User: The target is the IscU protein from Phytoplasma.

Target sequence: MLEINKLYRDLIIKHYQEPQNWGLSQDPDFINITNKNVSCGDSISLQIKILNSKLIDIKYETQACAICCASASLMSINFKNIEISKILEKINHFLAMINNQMYDETQLDKELLLFKHFINFPGRVTCISLPWKSLQELIKTHNKKSY

Starting minibinder sequence: MREEFREKLERLREADSRNLRDYPRVFREFERLAEAFGGDRDPEVRFYLEQAREFRELFAELARAERRR

The two are predicted to dock like this:
Amino acid sequence: MLEINKLYRDLIIKHYQEPQNWGLSQDPDFINITNKNVSCGDSISLQIKILNSKLIDIKYETQACAICCASASLMSINFKNIEISKILEKINHFLAMINNQMYDETQLDKELLLFKHFINFPGRVTCISLPWKSLQELIKTHNKKSY
Amino acid sequence: MREEFREKLERLREADSRNLRDYPRVFREFERLAEAFGGDRDPEVRFYLEQAREFRELFAELARAERRR
Repeated sequence: MLEINKLYRDLIIKHYQEPQNWGLSQDPDFINITNKNVSCGDSISLQIKILNSKLIDIKYETQACAICCASASLMSINFKNIEISKILEKINHFLAMINNQMYDETQLDKELLLFKHFINFPGRVTCISLPWKSLQELIKTHNKKSY
Repeated sequence: MREEFREKLERLREADSRNLRDYPRVFREFERLAEAFGGDRDPEVRFYLEQAREFRELFAELARAERRR
């Protein structure tokens, strides 16, 4: 039963209109990445600050459709003060969920499960994925440099 | 689920995928689906029409929000 469809519409619009953690920082302690989805032209510039193997701050700016912007905002509030190894696990489960693959639902906060309904709109899945793939790439690049 | 309904549903999905900001094209496919099957009593068809209506509402909200920027 899809009793939460109105709820997820309101959540998506809220995060598009009032995005959390929007705005790139000049702080040199941020590591950064810029990615573009060539198929739709959406782009994100993403910054994170890692301390003691935890993500302690995250900032971003998007030039993107509303779904991508909302996805970035929701992502940004779910990972503050979380171990980066755990973040990578959660990203894998989120990406599996929206690509209709096996995943562990208990690894994802309940609000994120609302994105599973976009499986029926493959073009939207691409937009939803961009922030999450960008964070994954940034963490993996940092891990290689840190040792 | 009836083959004709599945074909029209696929047209809707393709219309959305071609241009994520071309909301009038997507709305036309929603209207065609509702016009052809709005009175259908098949429970599976009615379930998918309800889903399509929910996404139409979301896309209408997205179209408004994107125009204001």

Advisor: All structures and binding outcomes here are computed predictions of interface quality, and none has been tested by experiment.

User: Is the binder mutant Asp16Gly/Arg18Gly/Glu54Ser expected to keep, gain or lose binding?

Advisor: It is predicted to lose binding. In the starting binder, loop residue Asp16 forms a salt bridge with target Arg124, and Glu54 on helix 3 forms one with target Arg9, while Arg18 has no steady partner. The mutant cannot be placed reliably on the target. Removing both charges or loosening the loop with glycines could be responsible.

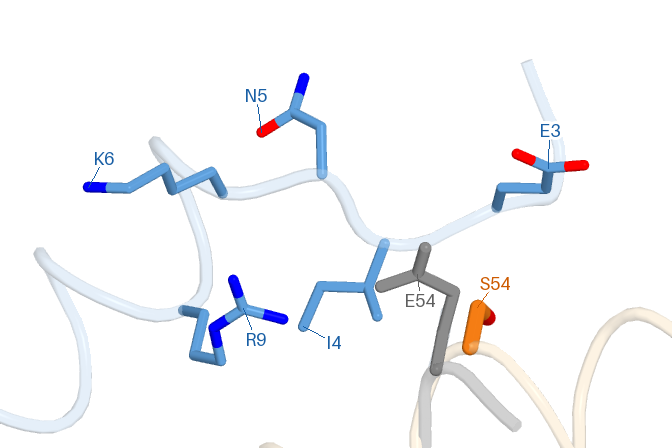
Glu54Ser near target Asn5 and Arg9, with the old side chain in gray, the new one in orange and target residues in blue. Throughout, dashed lines are the polar contacts of just the one model drawn; some don't hold up in repeat predictions, and the text doesn't count them.

User: Is Phe59Val favourable or unfavourable for binding?

Advisor: Unfavourable, by prediction. The binder's Phe59, on helix 3, rests against target Phe121 and Arg124, and with valine no dependable complex emerges. A phenyl ring suits both an aromatic neighbour and the flat face of an arginine, and valine probably cannot reproduce that fit.

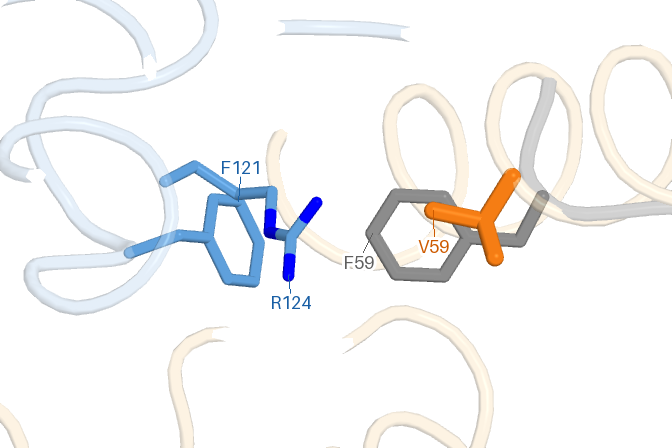
Phe59Val beside target Phe121 and Arg124.

User: How would binding shift if the binder took on Glu54Ala/Glu61Ser/Leu62Tyr?

Advisor: It is expected to weaken. Both binder glutamates pair with target Arg9, and Leu62 sits against target Ile13, Ala66 and Ile67. The mutant's position is uncertain. It gives up those charges and puts a bulky, hydroxyl-bearing ring on a nonpolar patch, and either could hurt.

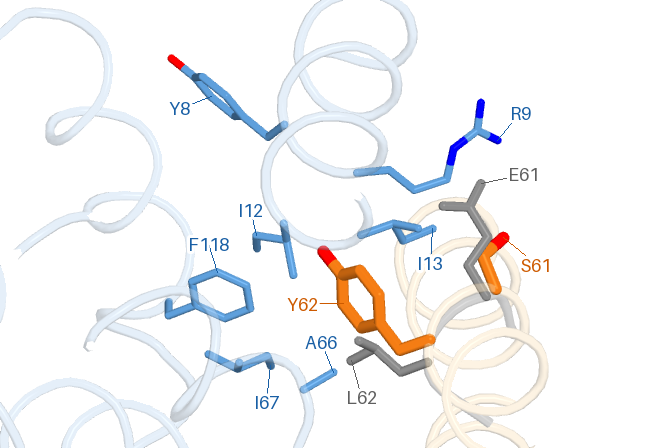
Leu62Tyr and Glu61Ser near target Arg9, Ile13, Ala66 and Ile67.

User: Categorise Glu54Asp/Phe59Ile/Leu62Phe: affinity-enhancing, affinity-reducing or affinity-neutral.

Advisor: Affinity-reducing in the model, so the starting binder stays the best design so far. Each change keeps charge or hydrophobicity but alters shape: a shorter acid near target Arg9, no ring against target Phe121, and a larger group by target Ile67. No trustworthy arrangement is found, which suggests that matching the chemical class is not enough.

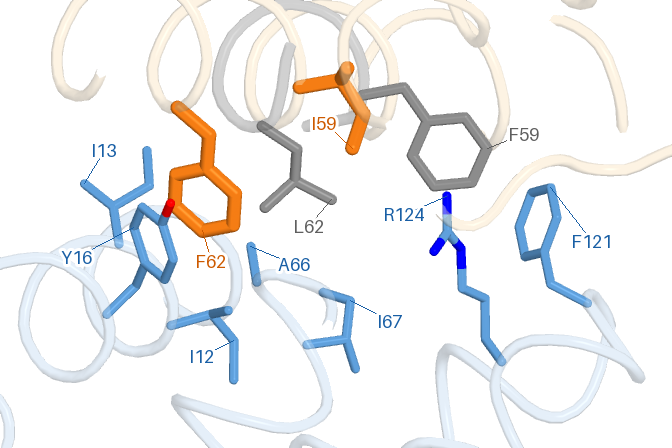
Leu62Phe and Phe59Ile near target Ile13, Ile67, Phe121 and Arg124.

User: I only have budget for mutants that improve binding. Does Phe47Tyr/Gln51Tyr qualify?

Advisor: It qualifies, as predicted binding goes up, and it becomes the best design so far. Neither helix 3 position had a steady contact before. Binder Tyr51 now lies against target His117, Asn120 and Phe121 and hydrogen-bonds to the backbone of the first two, using both its ring and its hydroxyl. Binder Glu54 also picks up a hydrogen bond to the backbone of target Ile4. Tyr47 still has no partner, so Tyr51 looks the likelier contributor, though it is not tested alone.

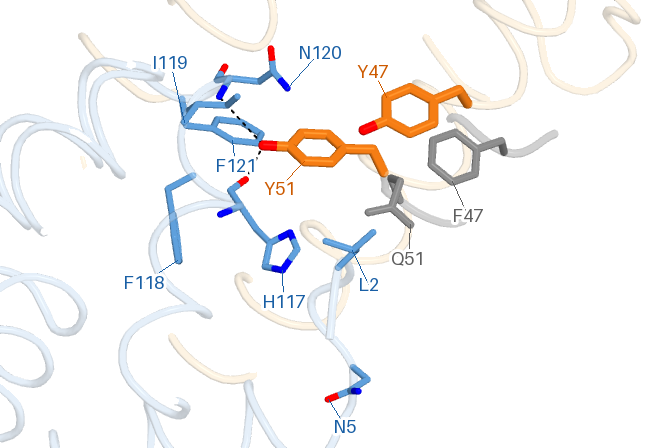
Gln51Tyr and Phe47Tyr with target His117, Asn120 and Phe121.

User: Does Leu12Phe/Asp16Ser/Glu66Gln hurt binding?

Advisor: Yes, the prediction is that it hurts badly. In the best design so far, binder Leu12 and Asp16 touch target Phe121, Asp16 pairs with target Arg124, and Glu66 meets target Tyr16 and Ala66. The mutant has no reliable placement. Serine cannot form the salt bridge, a plausible cause, although the other changes may contribute.

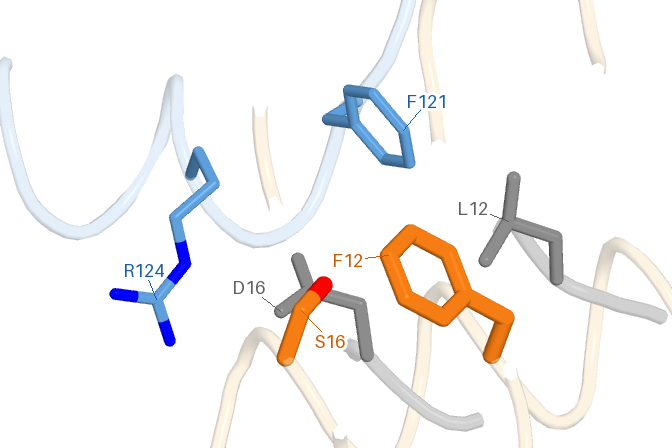
Asp16Ser and Leu12Phe beside target Phe121 and Arg124.

User: Should Arg18Gly/Tyr48Trp/Ala65Ile keep, gain or lose binding?

Advisor: It is predicted to gain binding, and all three changes carry forward. On helix 3, binder Ile65 reaches target Ile13 as well as the Tyr16 that alanine touched, and Trp48 settles against target Asn120, which tyrosine only grazed. Loop residue Gly18 comes lightly against the target.

Elsewhere, binder Asn19, Tyr23 and Tyr51 gain hydrogen bonds to the target's Cys40 backbone, Arg124 and Asn120, respectively, while binder Leu12, Ser17 and Leu20 give up contacts. Fuller packing and a resettled loop may both help, so no single change earns the credit.

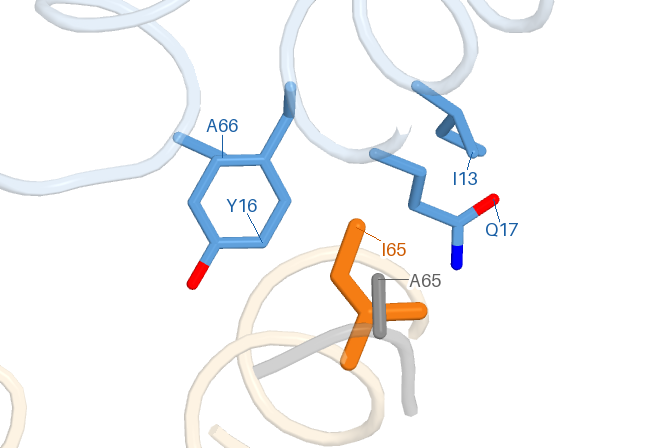
Ala65Ile with target Ile13, Tyr16, Gln17 and Ala66.

User: State whether Glu54Ala is favourable or unfavourable.

Advisor: Neither; it looks neutral in the prediction and is not kept. By now the binder's Glu54 only brushes target Leu2, Glu3 and Ile4. Alanine loses these contacts, and binder Phe55 leaves target Ile4, at no evident cost. The glutamate seems dispensable in this design, though it may have mattered in the starting one.

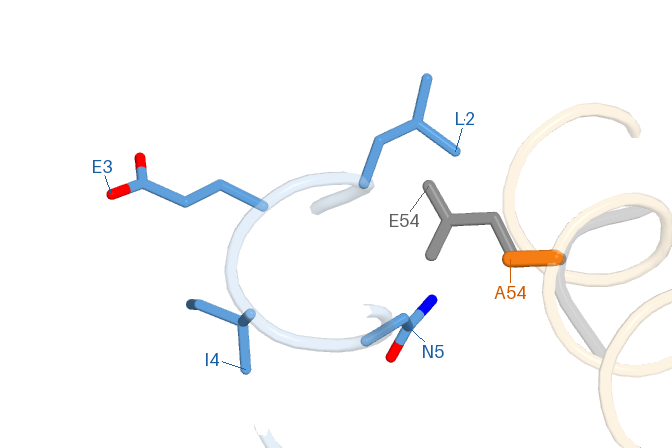
Glu54Ala near target Leu2, Glu3, Ile4 and Asn5.

User: How would binding shift with Tyr23Phe/Leu58Arg?

Advisor: It is expected to weaken sharply. Binder Tyr23, on helix 2, hydrogen-bonds to target Arg124, and Leu58, on helix 3, sits against target Arg9 and Phe118. The model finds no convincing complex for the mutant. Phenylalanine lacks the hydroxyl, and arginine would bring a positive charge next to target Arg9, so either could be to blame.

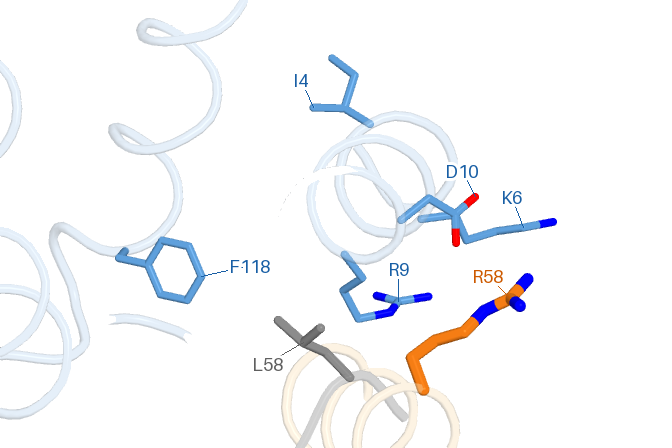
Leu58Arg near target Arg9, Asp10 and Phe118.

User: Would you class Gly18Arg/Tyr47Met/Glu54Met as enhancing, reducing or neutral?

Advisor: Strongly affinity-reducing, as modelled. Binder Met54 finds target Asn5 and His117, but Arg18 loses glycine's light contacts and Met47 loses tyrosine's contact with target Met1. The whole binder shifts, breaking the hydrogen bond from its Asn19 to target Cys40 and parting its Phe59 from target Phe121. New contacts form, but they apparently do not compensate.

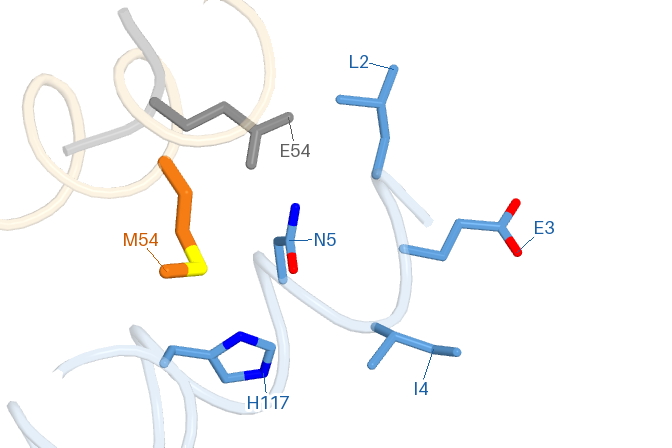
Glu54Met near target Ile4, Asn5 and His117.

User: If I pay only for improved binding, does Arg13Leu qualify?

Advisor: It does. Predicted binding rises, making this the best design so far. On helix 1, the binder's Arg13 touched target Asn120, and leucine keeps that contact while adding target Phe121. A compact nonpolar side chain probably suits this exposed ring better than a long, charged one.

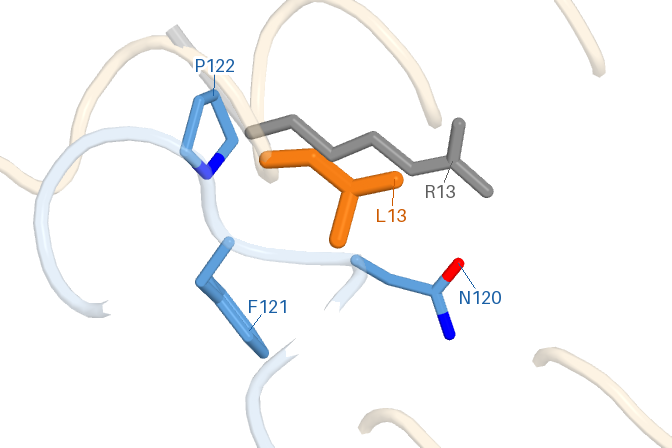
Arg13Leu beside target Asn120, Phe121 and Pro122.

User: Does Leu58Ile/Glu61Ile hurt binding?

Advisor: Yes, severely, according to the prediction. Binder Leu58 lies against target Arg9 and Phe118, and Glu61 against target Ile13. The mutant cannot be positioned with confidence. Isoleucine branches close to the backbone and may fit poorly here, and the pair also removes a negative charge near target Arg9.

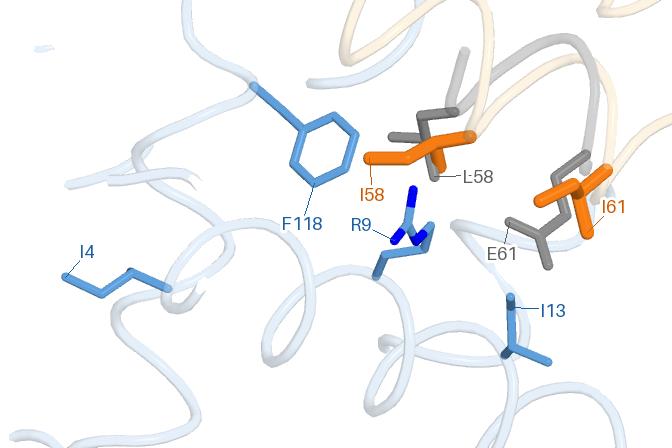
Leu58Ile and Glu61Ile near target Arg9, Ile13 and Phe118.

User: Is Gly18Met/Glu54Gln/Leu62Gln likely to keep, gain or lose binding?

Advisor: A large loss is predicted. Binder Gly18 lies close to target Cys65, Arg124 and Cys127, Glu54 is near the like charge of target Glu3, and Leu62 touches target Ile67. Gln54 should remove that repulsion, yet no dependable complex results. Methionine may crowd the loop, or Gln62 may be too polar for its neighbour.

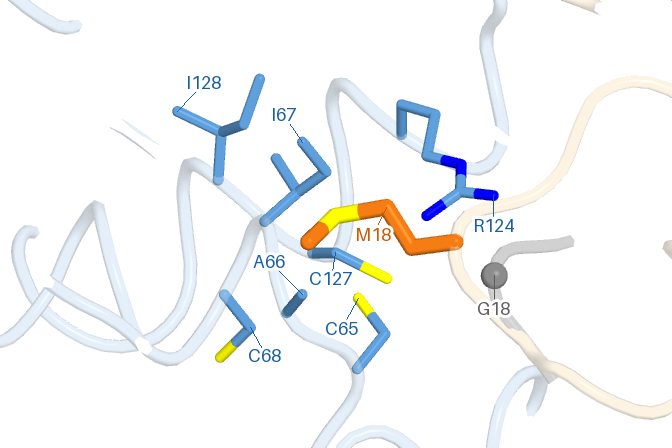
Gly18Met, laid onto the earlier design's pose, near target Cys65, Arg124 and Cys127.

User: Is Tyr47Phe/Phe59Tyr/Arg69Leu favourable or unfavourable?

Advisor: Very unfavourable in the model. Binder Tyr47 touches target Met1, Phe59 meets target Phe121 and Arg124, and the terminal Arg69 lies on target Tyr16 and hydrogen-bonds to its backbone. The mutant's placement is unresolved. An added hydroxyl at 59 may fit badly, and a leucine side chain at 69 cannot hydrogen-bond, but the effects cannot be separated.

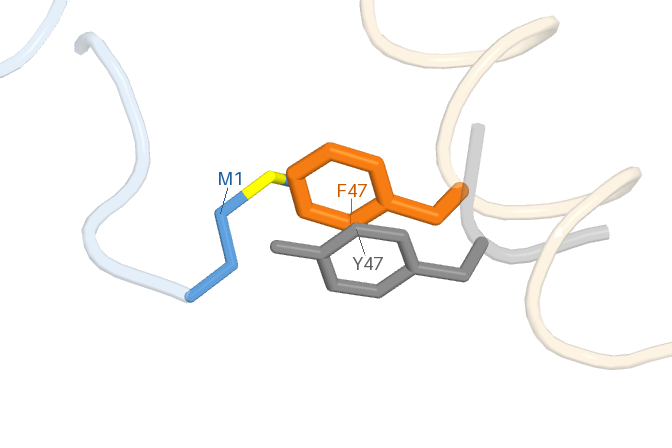
Tyr47Phe, laid onto the earlier design's pose, beside target Met1.

User: What would Glu57Asp do to binding?

Advisor: It is expected to weaken it greatly. The binder's Glu57, on helix 3, forms a salt bridge with target Arg9, which aspartate hardly reaches. Distant contacts rearrange too: some appear, but binder Leu13 leaves target Asn120 and Asn19 loses its hydrogen bond to target Cys40. The charge is unchanged, so glutamate's extra length is probably what matters.

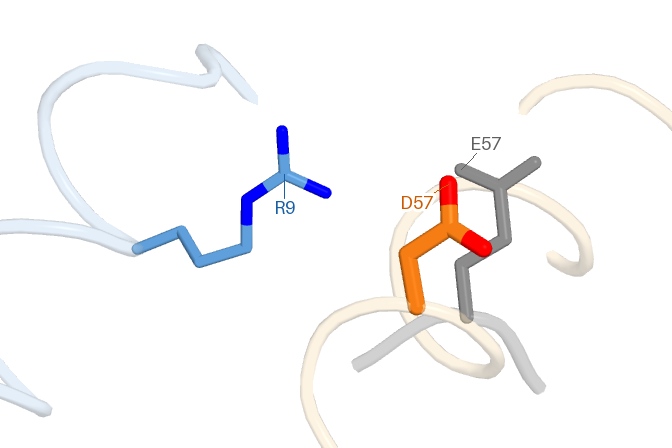
Glu57Asp beside target Arg9.

User: Is Ser17Arg affinity-enhancing, affinity-reducing or affinity-neutral?

Advisor: Affinity-reducing, by prediction. At this binder loop position, serine and arginine both just skim target Cys40, Gly123 and Cys127, so the direct contacts do not explain it. Binder Asn19 does lose its hydrogen bond to the backbone of target Cys40, hinting at a disturbed loop.

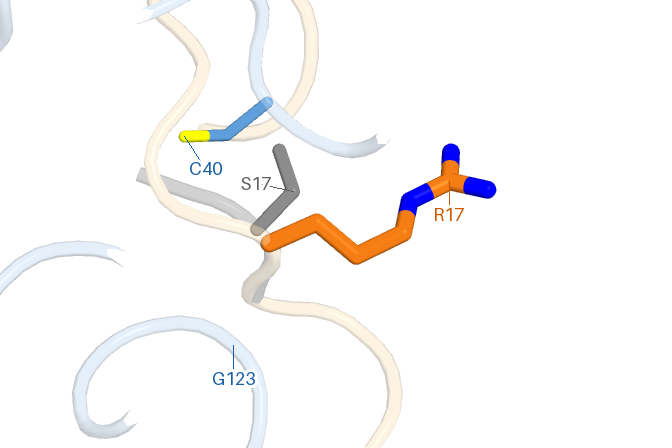
Ser17Arg near target Cys40 and Gly123.

User: Does Phe5Leu/Leu13Phe/Phe55Met qualify for a budget limited to better binders?

Advisor: It doesn't; predicted binding falls steeply. Binder Phe55, on helix 3, spans target Ile4, His117, Phe118 and Phe121, whereas methionine keeps only the two phenylalanines. Binder Phe13 holds target Phe121 but loses Asn120, as Trp48 also does, and the Asn19 hydrogen bond goes. A few gains further along helix 3 seem not to offset this thinner coverage. Binder position 5 has no steady contact either way, though it could affect the fold.

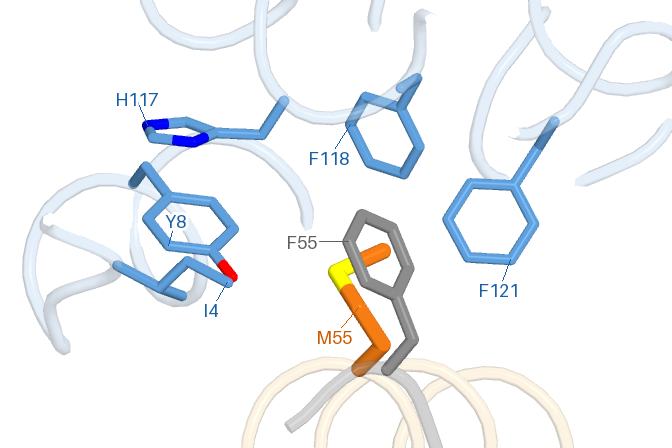
Phe55Met near target Ile4, His117, Phe118 and Phe121.

User: Which design is best overall?

Advisor: The one carrying Arg13Leu/Arg18Gly/Phe47Tyr/Tyr48Trp/Gln51Tyr/Ala65Ile. Its interface is modelled with confidence, and it is predicted to bind far better than the starting binder.

Final sequence: MREEFREKLERLLEADSGNLRDYPRVFREFERLAEAFGGDRDPEVRYWLEYAREFRELFAELARIERRR

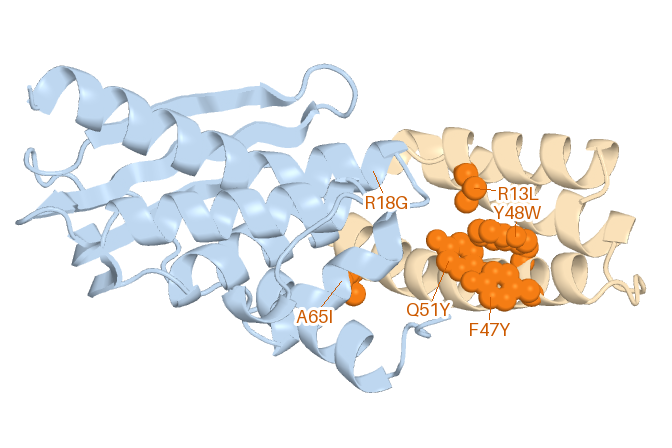
The final complex, with the target in pale blue, the binder in pale orange and side chains that differ from the start as orange spheres.

User: What does this target want from a binder?

Advisor: The predictions favour aromatic and nonpolar cover for the target's stretch from His117 to Phe121, supplied by binder Leu13, Trp48, Tyr51, Phe55 and Phe59, with Tyr51 adding hydrogen bonds. Further along helix 3, they favour leucine at 58 against target Phe118, leucine at 62 against target Ile67, and isoleucine at 65 against target Ile13 and Tyr16.

The target's arginines appear to want well-placed polar partners: binder Glu57 for Arg9, and binder Asp16 and Tyr23 for Arg124. At the edges, binder Asn19, Glu66 and Arg69 hydrogen-bond to the target's backbone, while position 54 tolerates alanine.

The single changes give the clearest warnings: avoid valine at binder position 59, aspartate at 57 and arginine at 17. The combined changes argue more tentatively against removing Asp16, replacing Phe55, Leu58 or Leu62, or putting a long side chain back at 18. Overall, the predictions favour adding contacts around the existing interface while preserving the shapes and charges at its centre.